The target is a ChrB C-terminal domain-containing protein from Pseudomonadota.

Target sequence: MLSPGEPQAVDGAIALLDRASYQARTWATRRHLWVDRAASAWLIKRFIDPQASFLWLDSPADCPADALGFDFDLATFTHIGDRVMFEVLRASFGVGNDKGLMGLGAMVHALDVGGSFVPEAAGFEAMLGGVRQRVADDDHLMREIGAVLDSLYLHFSGESQPARGKNKEIT

Starting minibinder sequence: SLEELKRELEERIEHFINFGRRRFGNEFREEEFKELAEKGDYEGMLKFAEEFKKEYPDDGEKIAKRLIRLLKAYRKAKSQ

Backbone model:
């Protein structure tokens, strides 16, 4: 259960789930993605279920019985308190103790809930808004925003800054 | 405390305004809501947020629910 160098603690309010039981699944949420739902879909695909398929629902009532719903009332994964869906999924699957996912989580929280300042947040939201105006659907949105989130993940991990120069200069 | 709750509410109000402007632009009716906030019209803000929740049931619902929750909590705390 423990990864080297990572504490393995999960909030007692959220039970830890076994990712092996959530592979190659259909995941579903409301269409017209915005910050939290887009980041959550990215997290699912990159860290929880790499073979995930997504349904972008016109209505929560359209969610198939065998799909894993997220971020709507009565979904399989729904809000817990003031946590955004990204935070709930990180805790539920024990992913996110790395620096990159912590940074992305802070960004999503700041945009959805507020409270703290994350310099990258306004830029991400502006890009998401621009992409949403240009693309035909959420599949295309996730292709473009997924690449942006991949880049921000590396950035928050410290790899997008002068990491190449730092790695060469410091021992 | 009531002071902490008021501070949280003020931060939430500011976030609501910024979110509405950034996400919805002119459709948000920013000046109307700002006027309510400047007057300290908490019941007016609650009504506005409830209407906003109905109008934008995807992105706006989540943001509106958070503001509504704090407005109701502040009202309850102030009446005690």
């Amino acid at each position: 259960m423990l990864s080297p160098g990572e504490p393995q603690a999960v909030d007692g309010a959220i039970a830890l789930l076994d990712r092996a039981s959530y592979q190659a699944r259909t995941w579903a949420t409301r269409r017209h993605l915005w910050v939290d739902r887009a980041a959550s879909a990215w997290l699912i695909k990159r860290f929880i279920d790499p073979q995930a398929s997504f349904l972008w629902l016109d209505s929560p009532a359209d969610c198939p019985a065998d799909a894993l719903g997220f971020d709507f009332d009565l979904a399989t994964f729904t809000h817990i308190g003031d946590r955004v869906m990204f935070e709930v999924l990180r805790a539920s699957f024990g992913v996110g103790n790395d620096k990159g996912l912590m940074g992305l989580g802070a960004m999503v929280h700041a945009l959805d809930v507020g409270g703290s300042f994350v310099p990258e947040a306004a830029g991400f939201e502006a890009m998401l808004g621009g992409v949403r105006q240009r693309v035909a659907d959420d599949d295309h949105l996730m292709r473009e925003i997924g690449a942006v989130l991949d880049s921000l993940y590396l950035h928050f991990s410290g790899e997008s800054q002068p990491a190449r120069g730092k790695n060469k200069e410091i021992t | 405390s009531l002071e902490e709750l008021k501070r949280e509410l003020e931060e939430r109000i500011e976030h609501f305004i910024n979110f509405g402007r950034r996400r919805f632009g002119n459709e948000f009716r920013e000046e109307e809501f700002k006027e309510l906030a400047e007057k300290g019209d908490y019941e007016g803000m609650l009504k506005f947020a409830e209407e906003f929740k109905k109008e934008y049931p995807d992105d706006g619902e989540k943001i509106a629910k958070r503001l509504i929750r704090l407005l109701k909590a502040y009202r309850k705390a102030k009446s005690q």

All structures and outcomes here are computed rather than measured, so real binding may differ.

For His15Phe with Glu61Lys, predicted binding to the target is about steady. In the binder's first helix, His15 hydrogen bonds to the backbone of target Leu111 and rests against Val113; phenylalanine gives up that bond and lies against Val113 and Gly114. In the fourth helix, Lys61 turns a repulsion with target Asp73 into a salt bridge. Neither substitution is kept.

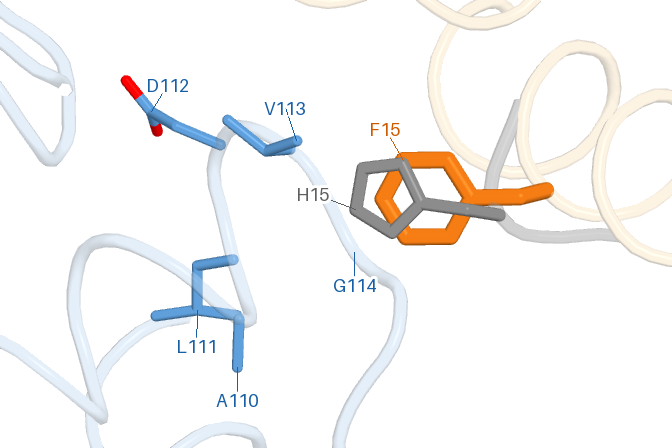
His15Phe beside target Ala110 to Gly114, with the old side chain gray, the new one orange and target residues blue. Throughout, dashed lines are the polar contacts of just the one model drawn; a bond that most other predictions lack is treated as absent in the text.

Arg12Ala, Arg23Glu and Arg69Glu add up to a predicted setback, and the variant cannot be placed reliably on the target. The arginines had respectively bonded to the target's Val113 backbone, leaned on Trp34 and paired with Asp82. Glutamate at 69 might repel that aspartate, but the three effects cannot be separated. The starting design stays.

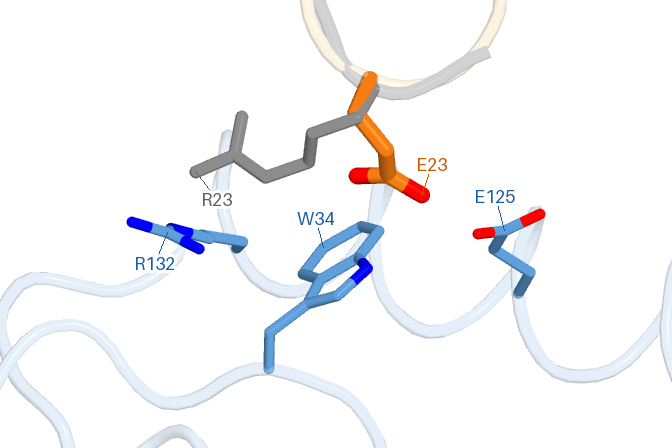
Arg23Glu, laid onto the earlier pose, near target Trp34, Glu125 and Arg132.

What Glu8Gln, His15Phe and Ile63Pro produce is tighter predicted binding. Phe15 now spreads across target Leu111, Asp112, Val113 and Gly114, a stretch that plausibly suits a broad, nonpolar ring. Neither Gln8 nor Pro63 makes a steady contact, although either could act indirectly. Binder Asp58 gains a backbone hydrogen bond to target Arg37, while binder Phe19 leaves target Trp34. All three substitutions carry forward.

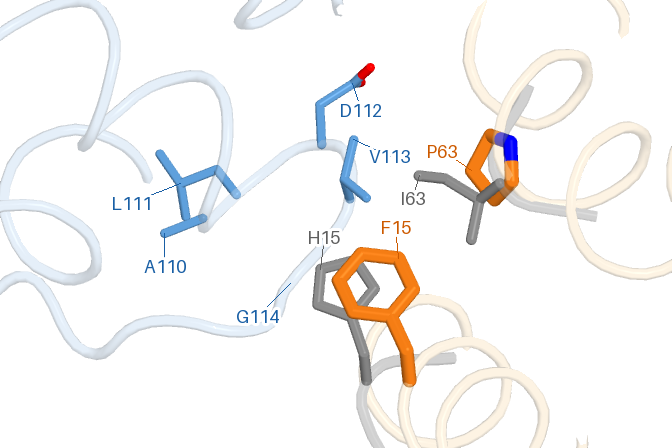
His15Phe and Ile63Pro with target Ala110 to Gly114.

Relative to the best design so far, Phe15Ile, Arg22Tyr and Pro57Asp greatly weaken the modelled association and are dropped. No dependable pose emerges. Isoleucine may cover the target's Leu111 to Gly114 stretch less well than a ring, and tyrosine cannot reproduce Arg22's salt bridge to target Glu125. Pro57, in a binder loop, had only grazed target Arg30.

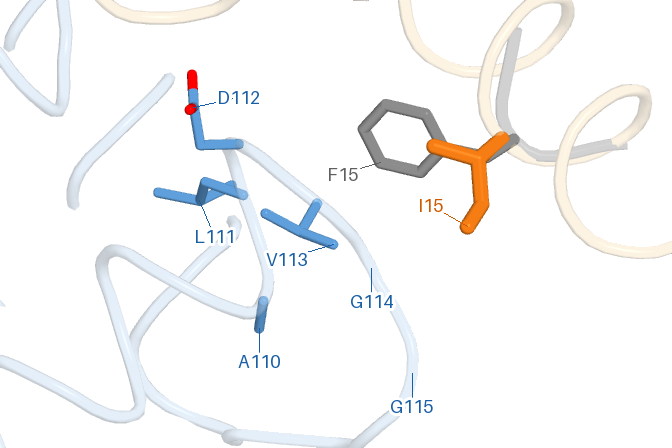
Phe15Ile, laid onto the earlier pose, beside target Ala110 to Gly115.

The computed change in binding for Glu61Lys alone is a decrease. In the current pose, Glu61 sits near target Asp73 but also forms a salt bridge with target Arg30. Lysine finds no steady partner, and binder Arg66 loses its bridge to target Asp112. Here the lost pairings seem to outweigh the relieved repulsion, and Glu61 stays.

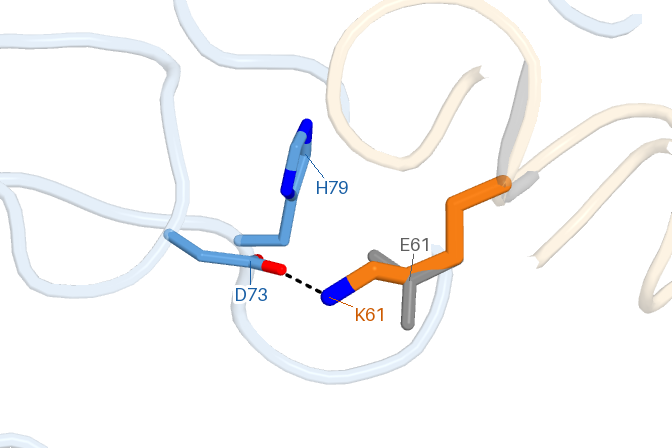
Glu61Lys near target Asp73 and His79, with the old binder laid onto the new pose.

For Asp58Arg, predicted binding is lower. Both residues at this binder loop position touch and hydrogen bond to target His32, but the variant loses the backbone bond to target Arg37 and brings a positive charge close to Arg31. This arginine-rich patch probably disfavors another cation, and the substitution is discarded.

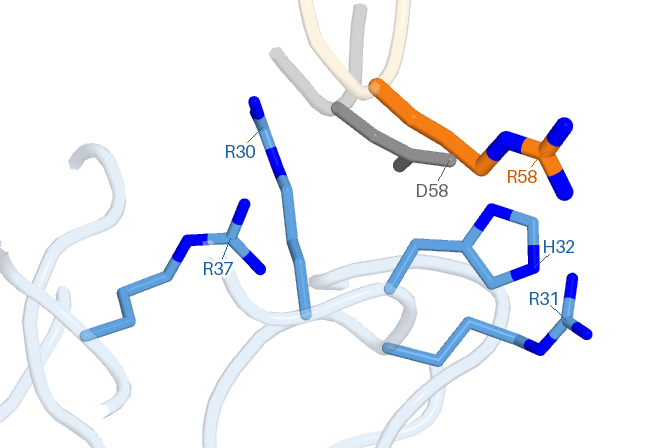
Asp58Arg among target Arg30, Arg31, His32 and Arg37.

Phe15Asp with Arg23Met amounts to a large predicted setback, with no trustworthy placement of the binder. Aspartate puts a small, charged group where the ring had covered target Leu111 to Gly114, which may be costly beside Asp112. Methionine replaces the arginine lying on target Trp34 and could share the blame. Neither is retained.

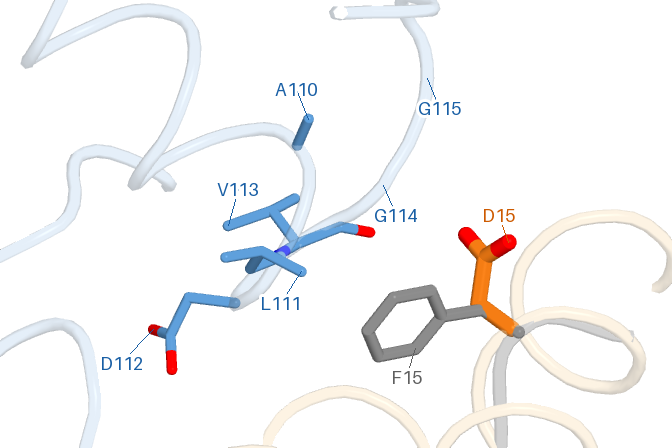
Phe15Asp, laid onto the earlier pose, beside target Ala110 to Gly115.

What Arg12Gln produces is much tighter predicted binding, and it joins the best design so far. In the first helix, glutamine keeps arginine's hydrogen bond to the target's Val113 backbone without otherwise pressing against that residue. The pose shifts: binder Arg23 bonds to the backbone of target His32, and binder Asp58 settles against target Arg30, while salt bridges to target Arg132 and Arg30 disappear. A shorter, neutral donor may let the binder seat itself better.

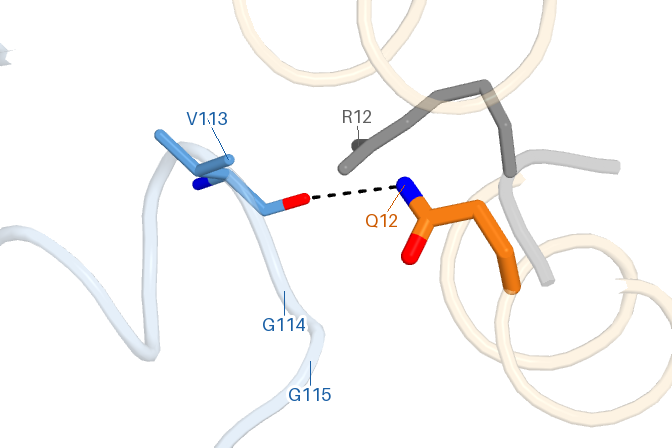
Arg12Gln beside target Val113, Gly114 and Gly115.

Against the best design so far, Leu5Met, Gln8Glu and Asp58Lys sharply weaken the predicted association. Binder positions 5 and 8 lose touch with the target around Pro7. In a shifted pose, Lys58 lies against target Arg30 and Phe72 and pairs with Asp73, but binder Arg23 loses its bond to target His32. A positive residue at 58 is again suspect, though not isolated here. The variant is set aside.

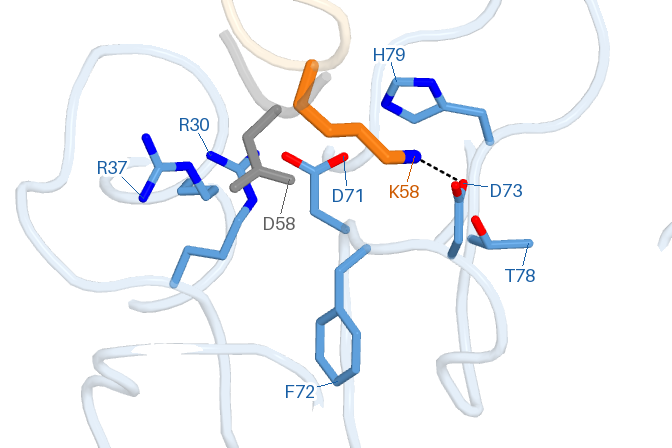
Asp58Lys with target Arg30, Arg37, Phe72, Asp73 and their neighbors.

With Gln12Asn, Glu31Lys and Arg75Met, computed binding shows a large decrease. Binder positions 31 and 75 make no steady target contact before or after. Asparagine, one methylene shorter than glutamine, loses the bond to the target's Val113 backbone. Insufficient reach is the likeliest explanation, although the other substitutions could affect the binder's fold. None carries forward.

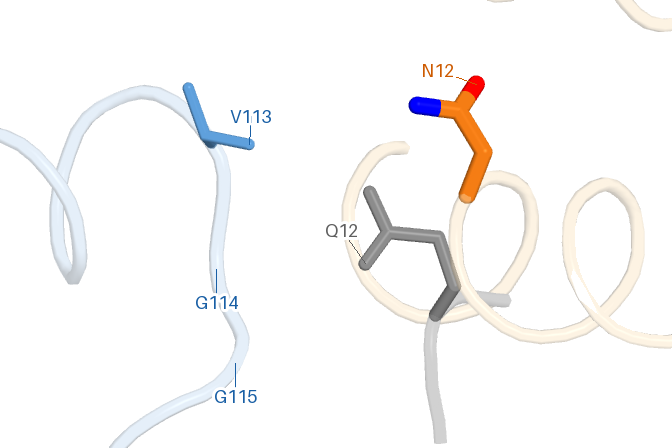
Gln12Asn beside target Val113, Gly114 and Gly115.

For Gln8Thr with Arg22Phe, expected binding is lower. Where Gln8 only brushed target Glu6 and Pro7, threonine meets Ser3 and bonds to the Pro4 backbone. Phe22 touches target Trp34 and Glu125 but cannot keep arginine's salt bridge to the latter. That charge pair may matter more than the added contacts, and both substitutions are dropped.

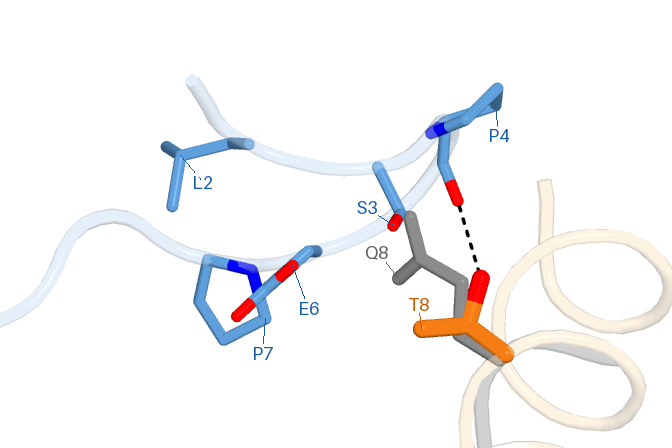
Gln8Thr near target Leu2, Ser3, Pro4, Glu6 and Pro7.

Taken together, Gln8Phe, Glu61Ser and Arg66His are a major predicted setback. Phe8 reaches target Ser3, Gly5 and Glu6, but Ser61 gives up glutamate's hydrogen bond to target His79. Arg66 had covered target Val113 and Gly114, whereas histidine touches Leu2 and Val113. Poorer coverage around Gly114 may contribute, and the variant is not kept.

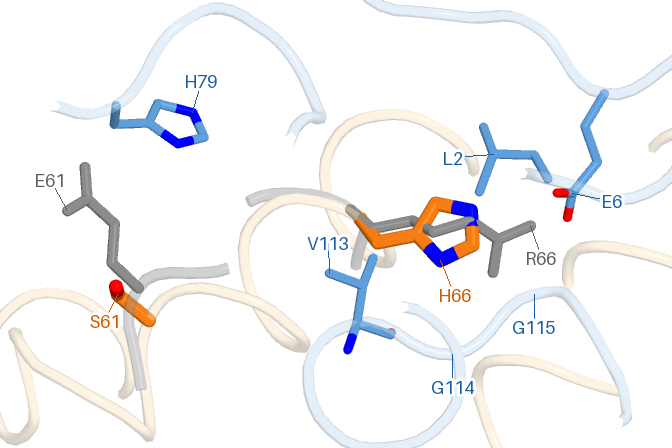
Arg66His and Glu61Ser with target Leu2, Glu6, His79 and Val113 to Gly115.

Arg23Lys and Leu70Ala yield much weaker predicted binding. Lysine still rests on target Trp34 but lacks arginine's bond to the His32 backbone, and Ala70 loses a faint contact with target Pro7. The pose moves, taking binder Asp58 off target Arg30 and Arg37. Arginine's flat, forked tip may fit better, or Leu70 may support the binder's fold. Both original residues stay.

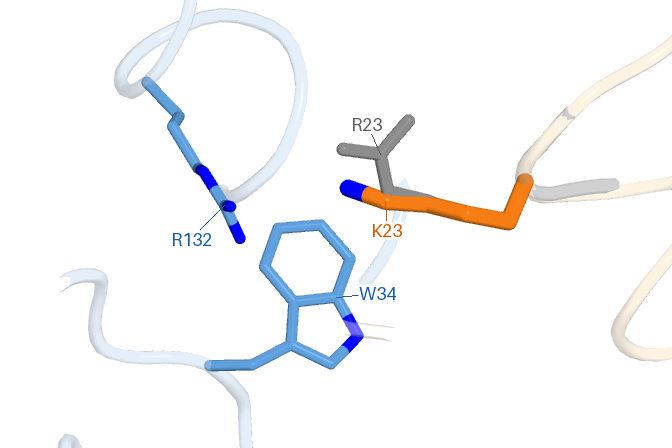
Arg23Lys near target Trp34 and Arg132, with the old binder laid onto the new pose.

Compared with the best design so far, Phe15Val, Arg22Lys and Arg66Phe greatly weaken the modelled association and are discarded. Both binder side chains lying over target Val113 and Gly114 change at once, as does the partner of target Glu125. Valine may be too small to replace the ring, but without a reliable pose the cause remains open.

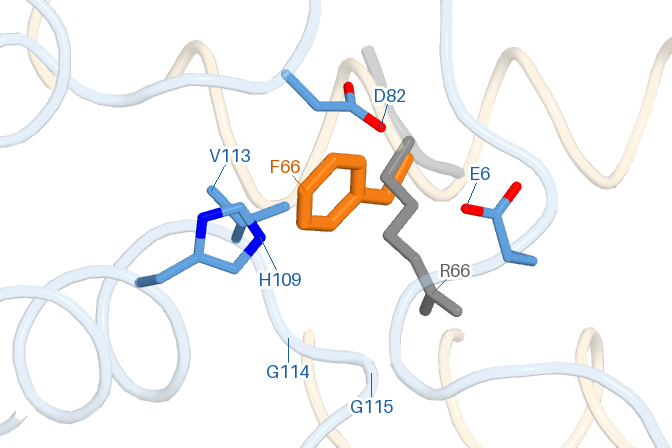
Arg66Phe, laid onto the earlier pose, near target Glu6, Asp82, His109 and Val113 to Gly115.

The predicted change for Phe15Ile with Pro63Asp is a large decrease in binding, and the binder's placement is again uncertain. The ring over target Leu111, Val113 and Gly114 is gone. Pro63 by now rests against target Asp112, so aspartate there could add repulsion. Neither substitution is adopted.

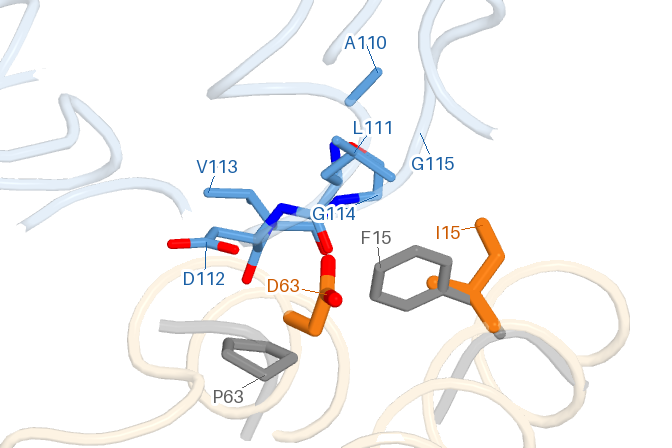
Phe15Ile and Pro63Asp, laid onto the earlier pose, beside target Ala110 to Gly115.

For Glu61Lys, now in a binder carrying Gln12, predicted binding is roughly unchanged. Glutamate here bonds to target His79 while sitting near the like charge of Asp73. Lysine pairs with Asp73 but leaves His79, and binder Asp58 comes off target Arg37. Gain and loss appear to cancel, so the design stays as it is.

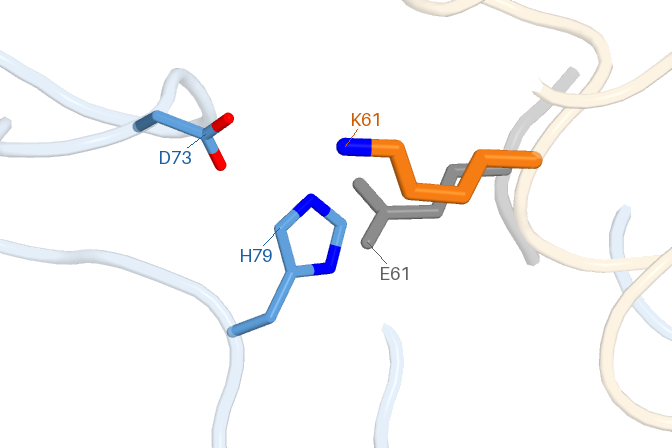
Glu61Lys beside target Asp73 and His79.

Glu61Ala with Lys62Leu comes out as a predicted improvement, and both are kept. Alanine makes no steady contact and removes the repulsion with target Asp73. Lys62 had formed salt bridges with target Asp36 and Asp71; leucine instead nestles among His79, Asp82, Val84 and Val113. The pose shifts, pairing binder Arg23 with target Asp112 in place of its His32 bond and bringing binder Asp58 to target Phe72 and Asp73. Leucine may suit this partly nonpolar site by avoiding the cost of burying a charge, though neither substitution is tested alone.

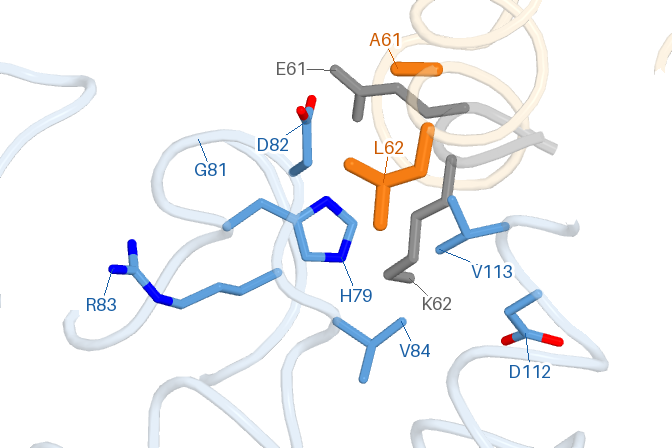
Lys62Leu and Glu61Ala with target His79, Gly81 to Val84, Asp112 and Val113.

The best design overall carries Glu8Gln, Arg12Gln, His15Phe, Glu61Ala, Lys62Leu and Ile63Pro. Its interface is modelled with confidence, and it is predicted to bind far better than the starting design.

Final sequence: SLEELKRQLEEQIEFFINFGRRRFGNEFREEEFKELAEKGDYEGMLKFAEEFKKEYPDDGALPAKRLIRLLKAYRKAKSQ

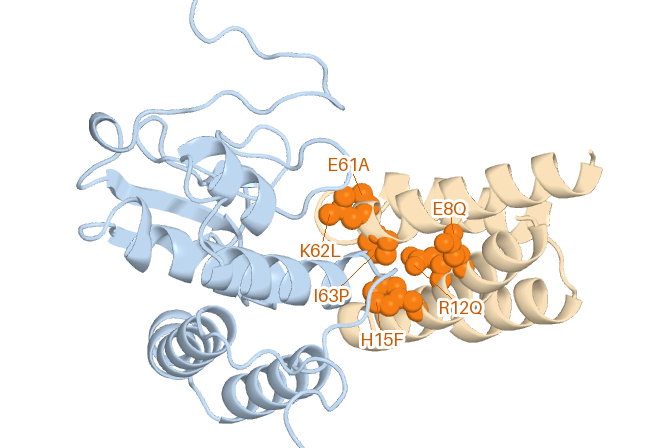
The whole final complex, with the target pale blue, the binder pale orange and side chains that differ from the start as orange spheres.

The predictions favor a binder that covers the target's Leu111 to Gly114 stretch, using an aromatic ring at 15, a long arginine at 66 and a glutamine at 12 that reaches the Val113 backbone. Of these, only Gln12 is supported by a single substitution. They also favor leucine at 62, against target His79 and Val84, together with a small, neutral residue at 61.

Around that center, the favored design meets target Glu125, Asp112 and Asp82 with binder Arg22, Arg23 and the pair Lys65 and Arg69, respectively, while binder Asp58 and Asp59 face target Arg30. The predictions argue against a positive residue at 58. With less certainty, since these substitutions come in groups, they also disfavor branched or acidic residues at 15, side chains shorter than glutamine at 12, and replacing the arginines at 22, 23 or 66.